User: The target is a Myb/SANT-like domain-containing protein from Corchorus olitorius, possibly a single domain of it, and the binder is a nanobody.

Target sequence: MVLWSNDEEQVLLECLLSVPRVGEGYGSGWIQRVESMFNTRVPGKNPGQVGIFCKLRNMKREYGSGHLNNKPLRNIQLLGQLCRSMD

Starting nanobody: DVQLVESGGGLVQPGGSLRLSCAASGRISRDTPMGWFRQAPGKAREFVVAIMGGFGAIDAVSLEGRFTISRDNAKNTVYLQINSLRPEDTAVYYCASSSSDDLSGILTPDFFDYWGQGTLVTVSS

Predicted complex (target, then binder):
Amino acid sequence: MVLWSNDEEQVLLECLLSVPRVGEGYGSGWIQRVESMFNTRVPGKNPGQVGIFCKLRNMKREYGSGHLNNKPLRNIQLLGQLCRSMD
Amino acid sequence: DVQLVESGGGLVQPGGSLRLSCAASGRISRDTPMGWFRQAPGKAREFVVAIMGGFGAIDAVSLEGRFTISRDNAKNTVYLQINSLRPEDTAVYYCASSSSDDLSGILTPDFFDYWGQGTLVTVSS
Repeated sequence: MVLWSNDEEQVLLECLLSVPRVGEGYGSGWIQRVESMFNTRVPGKNPGQVGIFCKLRNMKREYGSGHLNNKPLRNIQLLGQLCRSMD
Repeated sequence: DVQLVESGGGLVQPGGSLRLSCAASGRISRDTPMGWFRQAPGKAREFVVAIMGGFGAIDAVSLEGRFTISRDNAKNTVYLQINSLRPEDTAVYYCASSSSDDLSGILTPDFFDYWGQGTLVTVSS
């Protein structure tokens, strides 16, 4: 399990929210685009596409279950924005 | 508990297109990971593409974006659109789903718990 700081989570959420939604998802090439933006902003972490996918799924589940302990308000707001865009 | 049934395979010419379907029954949700694998004669099953609801697809880079997954939640069906078919795409194509919470293995067959019987795609050479 790779550990993510609150700052790293914030960056990941910002990267994904900057990608326009296409239908029920983010369109072709979305994960490559998010990975590229994330690696630029958080050099050295290198979670990879699967790591990003896993982290996003886990954050979505934490929001839906209310397990938001120790998260900054900004991250909760961004995660809420993301989850609402997914219906 | 989950049954997956692929259809749509057949004989096609190089450069053609084909759409495969995978009808799912049982306990499948919008968030259930689903994917497509393929197996050419004498080779191991190879990852093609997977989708998880709300985000989108992760596809095999080697396939150059020629394979697109989509999902119709009302029909509980996923589709694989295959474009610009080549003879090396000849394989049995398998639909798969997973109940696992740990997505780190999503690119490997071991991650997936349920498999269809497969549908044969033959590209003439």

What is the site like?

Model: It is mostly helical. The target offers hydrophobic side chains, including W30, V50, F53, L56 and M86, beside the positively charged R57, K60 and R61, while a loop contributes R21, E24 and Y26. Numbering is sequential along each chain, with no antibody scheme. All structures and effects of edits here come from computed predictions of the interface, not from measurements.

User: What does G54W do in the first trial?

Model: G54, in the binder's CDR2, makes a backbone hydrogen bond to the target's R21. With tryptophan, computed binding goes down, and the starting design stays. The variant has no reliable placement, so contacts cannot explain the loss.

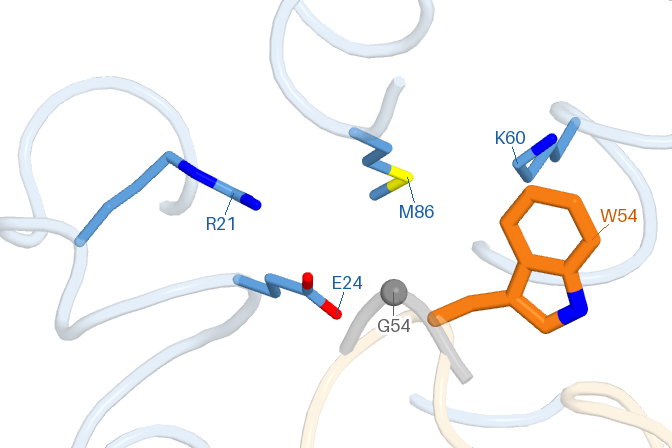
G54W near target R21, E24, K60 and M86, with the old side chain gray, the new one orange and target residues blue. Throughout, dashed lines are the polar contacts of just the one model drawn; the description keeps to bonds found in a majority of the models.

User: And M52D, also in CDR2?

Model: The methionine rests against target F53 and R57. The modelled interface improves, and M52D is carried forward. Aspartate keeps both contacts and adds a salt bridge to R57, the likely source of the gain. Nearby, target K60 trades its salt bridge with binder D31 for hydrogen bonds to the CDR2 backbone.

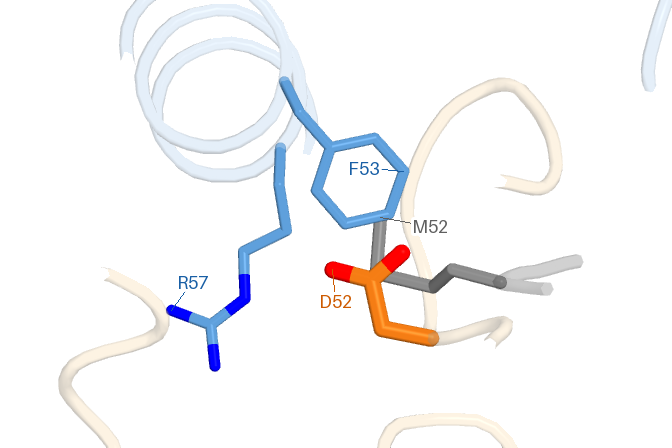
M52D beside target F53 and R57.

User: What about G54D together with I58S?

Model: In CDR2, the G54 backbone now bonds to target K60, and I58 lies against target V50 and F53. Computed binding drops sharply, and neither edit is kept. No dependable pose emerges. Serine may leave a hydrophobic patch uncovered, but this trial cannot separate the two edits.

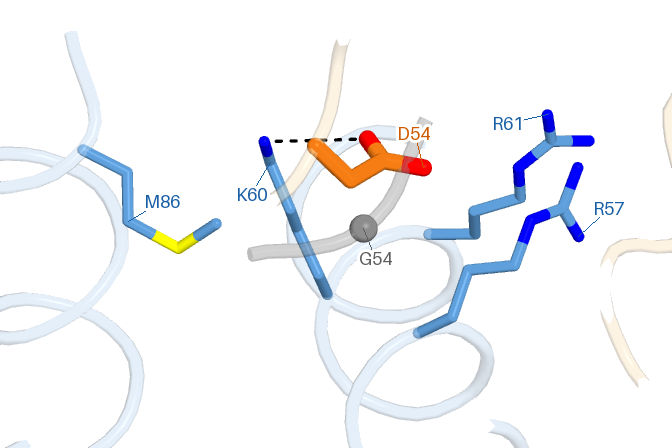
G54D with target R57, K60, R61 and M86.

User: How does G56E fare?

Model: This CDR2 glycine only grazes target W30 and F53. The modelled interface deteriorates, so glycine stays. Glutamate reaches target Y26 and W30, but the binder's neighbouring F55 loses target L16 and L82. A side chain here may unseat that phenylalanine.

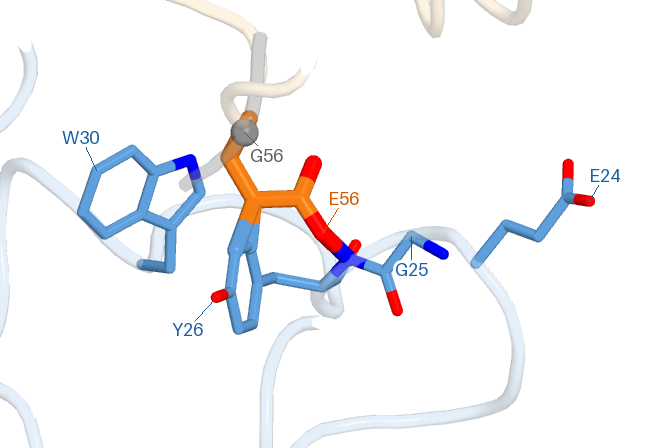
G56E among target E24, G25, Y26 and W30.

User: In CDR3, what happens with S100F and D101H?

Model: S100 just brushes target R57, while D101 forms salt bridges with target R57 and R61 and a backbone hydrogen bond to R57. Computed binding falls far below that of the best design so far, and the pair is dropped. The pose is uncertain; lost charge pairing, added bulk or both could be responsible.

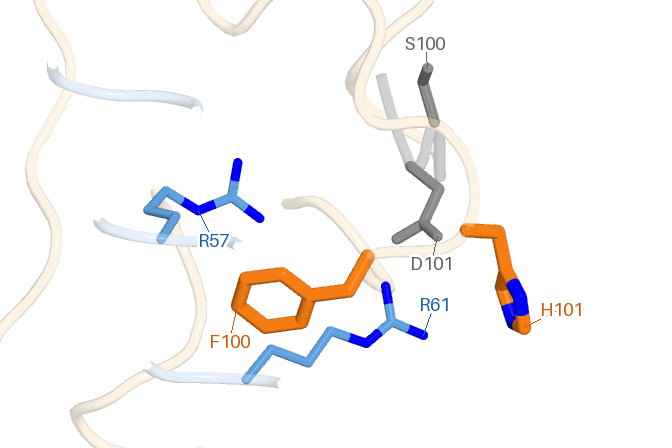
S100F and D101H near target R57 and R61.

User: And P33I combined with L107Y?

Model: P33, in CDR1, has no consistent target contact, and L107, in CDR3, touches target V50. The modelled interface improves greatly, and both edits join M52D. I33 settles against target F53 and R57, while Y107 stays on V50. Binder R30 and D31 also gain salt bridges to target E24 and K60, respectively. Replacing proline may let CDR1 fit more closely, though neither edit is tested alone here.

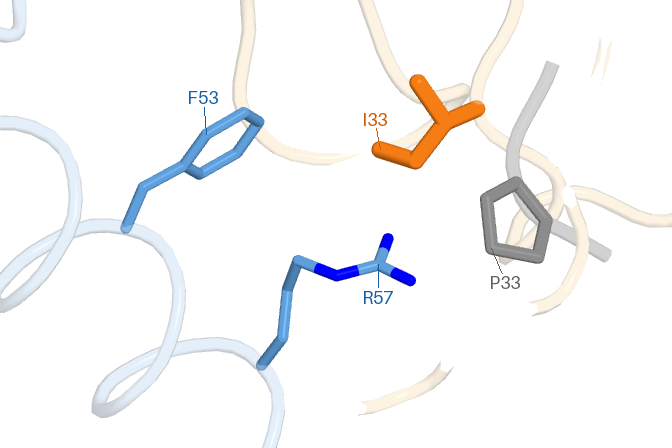
P33I beside target F53 and R57.

User: What does I58E do?

Model: The binder's I58 sits against target Q49, V50 and F53. Computed binding goes down steeply, so isoleucine is retained. There is no trustworthy pose to inspect, but a charge probably suits this largely hydrophobic patch poorly. That would fit the earlier loss involving polar serine.

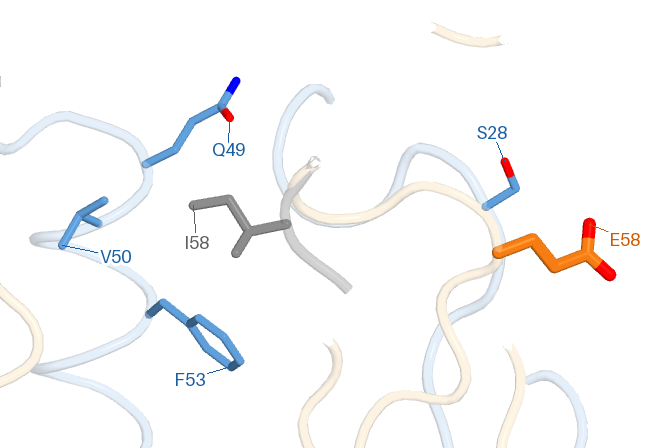
I58E laid onto the earlier design's pose, with target S28, Q49, V50 and F53.

User: What about F55N?

Model: F55, in CDR2, nestles among target L16, Y26, W30, F53, L56, R57, K60, L82 and M86, with a hydrogen bond between its backbone and that of Y26. The modelled interface deteriorates, and the edit is discarded. The binder shifts, and asparagine packs only against target L56. A small polar side chain seems unable to fill this pocket.

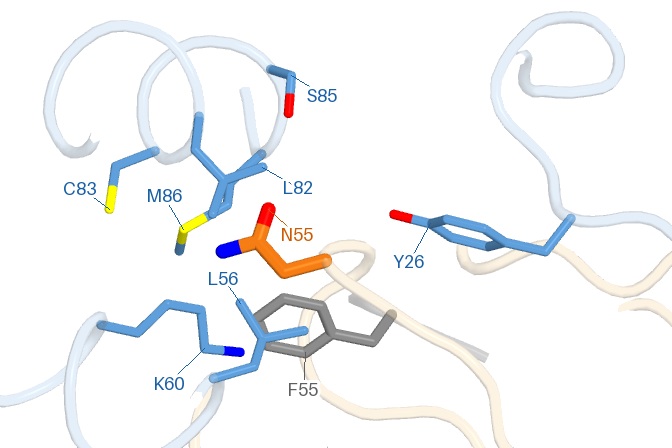
F55N with target Y26, L56, K60, L82 and M86.

User: How does G54W behave on the best design so far?

Model: Here the binder's G54 again bonds through its backbone to target R21. This time computed binding goes up, and W54 is kept. Tryptophan lies against target K60 and M86, and framework N73 gains a backbone hydrogen bond to target E24, although binder R30 and D31 lose their salt bridges. The added packing probably helps. Since the same edit hurt the starting design, its effect depends on the intervening edits, which may position the loop to accept it.

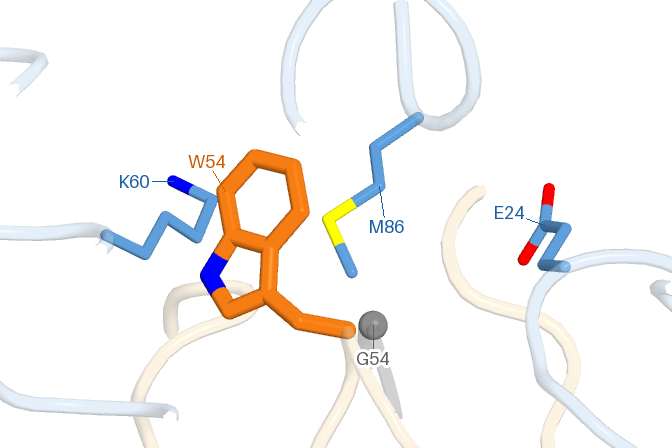
G54W near target E24, K60 and M86.

User: And changing that residue again, with W54D?

Model: The tryptophan covers target K60 and M86. Computed binding is essentially unchanged, so W54 stays. Aspartate touches both residues and forms a salt bridge with K60. Target E24 regains its pairing with binder R30 but also lies near the like-charged binder D72. Charge pairing may make up for the lost ring in this setting.

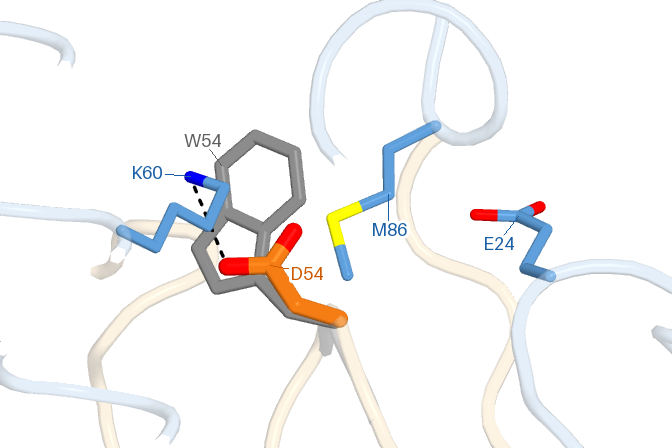
W54D near target E24, K60 and M86.

User: What does F55I do?

Model: The binder's F55 occupies the pocket lined by target L16, W30, L56, M86 and their neighbours. The modelled interface deteriorates badly, and phenylalanine remains. The pose moves, with isoleucine reaching only target F53, L56 and R57. Taken with F55N, this suggests that the pocket needs the ring's size and shape as well as its hydrophobicity.

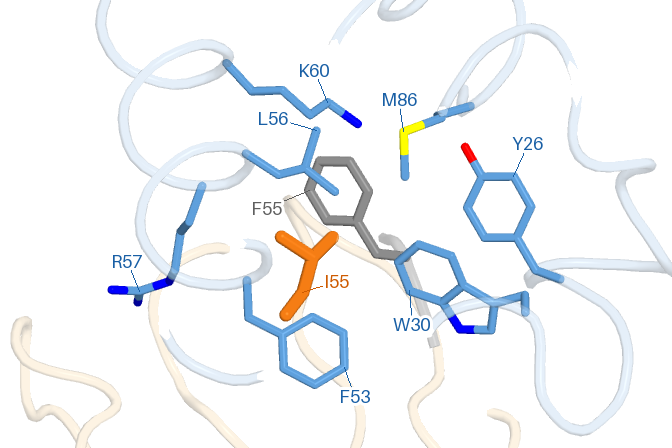
F55I among target Y26, W30, F53, L56, R57, K60 and M86.

User: How about S100V?

Model: This CDR3 serine makes only glancing contact with target R57. Computed binding holds level, and the edit is not adopted. Valine is just as peripheral, which probably explains the lack of effect.

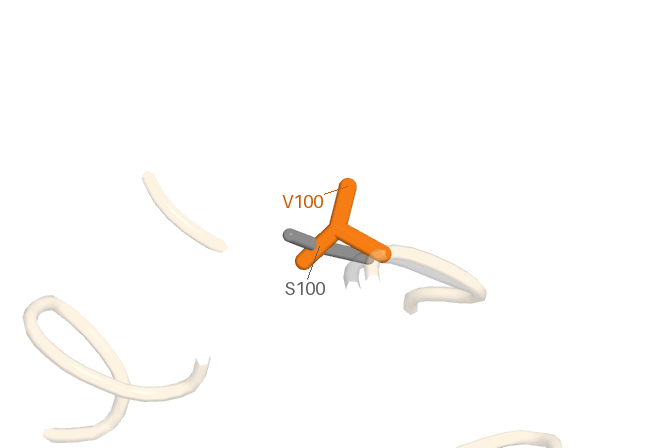
S100V, with no target residue close enough to be drawn.

User: And D52L?

Model: The binder's D52 touches target F53 and forms a salt bridge with R57. There is a large fall in computed binding, so aspartate stays. Leucine contacts both residues but cannot pair with the arginine's charge. Aspartate outperforms both methionine and leucine, which points to the salt bridge as this position's main contribution.

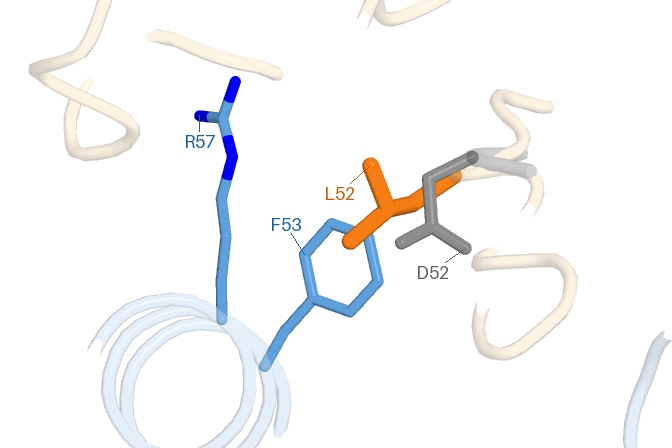
D52L beside target F53 and R57.

User: What if D52L comes with S104R?

Model: D52 has those same contacts, and S104, in CDR3, skims target V50. Again the modelled interface deteriorates severely, and both edits are dropped. The binder cannot be placed with confidence. D52L alone causes a large loss, so the arginine's own effect is unclear, beyond offering no rescue.

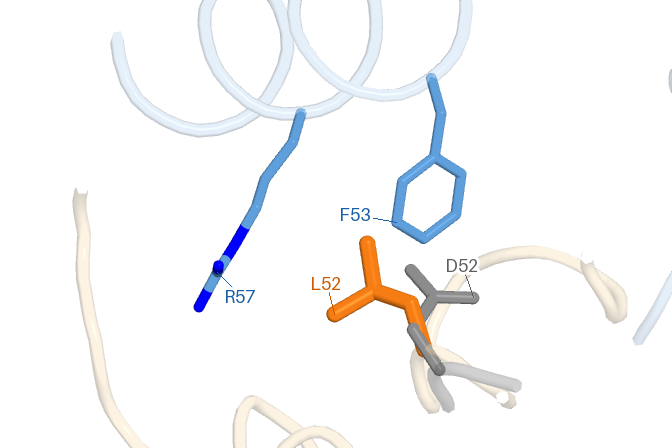
D52L, from the paired edits, with target F53 and R57.

User: What happens with D101Y?

Model: The binder's D101 now leans on target R61 and forms a salt bridge with it. The modelled interface is about as good as before, and D101 stays. Tyrosine lies against target R57 and R61, while binder S100 and L103 gain contacts with R57. Packing seems to offset the lost salt bridge, so charge loss alone may not explain the earlier result for S100F with D101H.

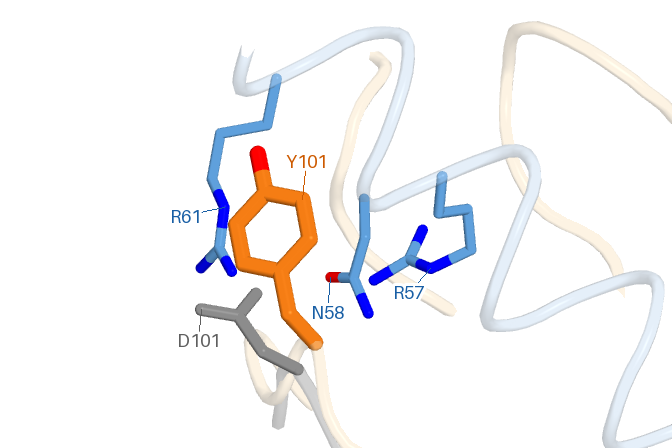
D101Y near target R57, N58 and R61.

User: And S104N?

Model: The binder's S104 scarcely reaches target V50. Computed binding hardly moves, and serine is retained. Asparagine makes the same faint contact, suggesting that neither side chain contributes much.

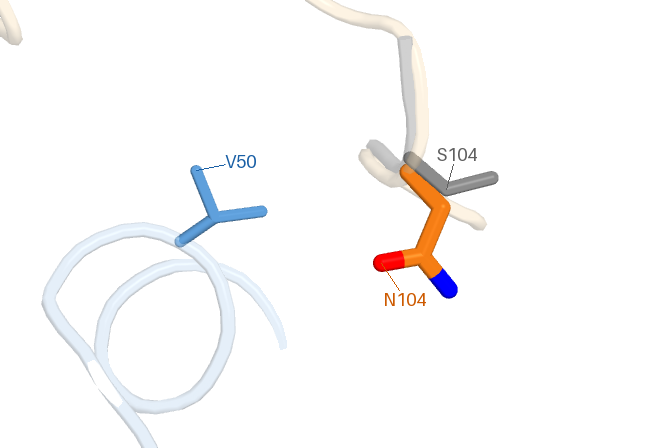
S104N near target V50.

User: What does Y107I do?

Model: The binder's Y107 rests on target V50. The edit leaves computed binding much the same and is not kept. Isoleucine only brushes V50, so the ring appears dispensable. This hints that P33I drove the earlier joint gain, although I33 loses its own target contacts here without evident cost, so its packing alone does not explain that gain.

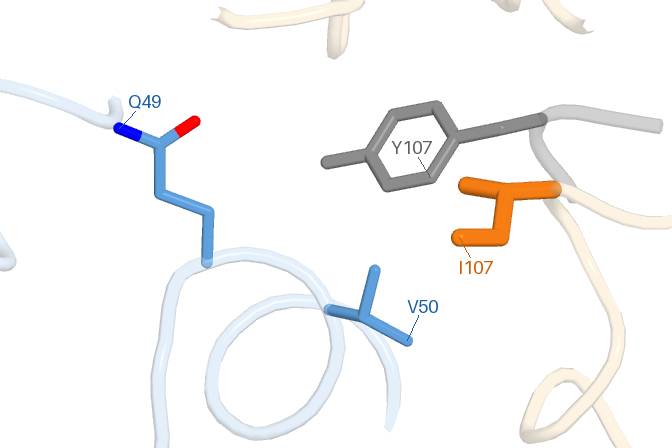
Y107I near target Q49 and V50.

User: Which design is best overall?

Model: The one carrying P33I, M52D, G54W and L107Y. Its computed binding is far above that of the starting design, and its interface is predicted with confidence.

Final sequence: DVQLVESGGGLVQPGGSLRLSCAASGRISRDTIMGWFRQAPGKAREFVVAIDGWFGAIDAVSLEGRFTISRDNAKNTVYLQINSLRPEDTAVYYCASSSSDDLSGIYTPDFFDYWGQGTLVTVSS

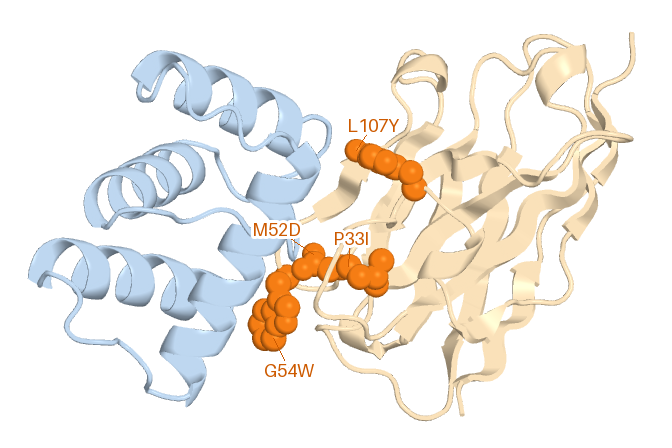
The whole final complex, with the target pale blue, the binder pale orange and the side chains that differ from the start as orange spheres.

User: What does this target want from a binder?

Model: The predictions favor an interface centred on CDR2: an aromatic F55 in the pocket formed by target L16, W30, L56 and M86, an acidic D52 paired with target R57, and a hydrophobic I58 over target V50 and F53. They also favor I33 in CDR1, a benefit seen only alongside L107Y. With those in place, either tryptophan or aspartate at binder position 54 suits target K60 and M86.

CDR3 looks more tolerant of single edits, accepting aspartate or tyrosine at 101 against target R61, valine at 100, asparagine at 104 and isoleucine at 107. In the binder, the predictions argue against smaller, non-aromatic residues at 55, hydrophobic replacements for D52, glutamate at 56 or 58, and S100F combined with D101H.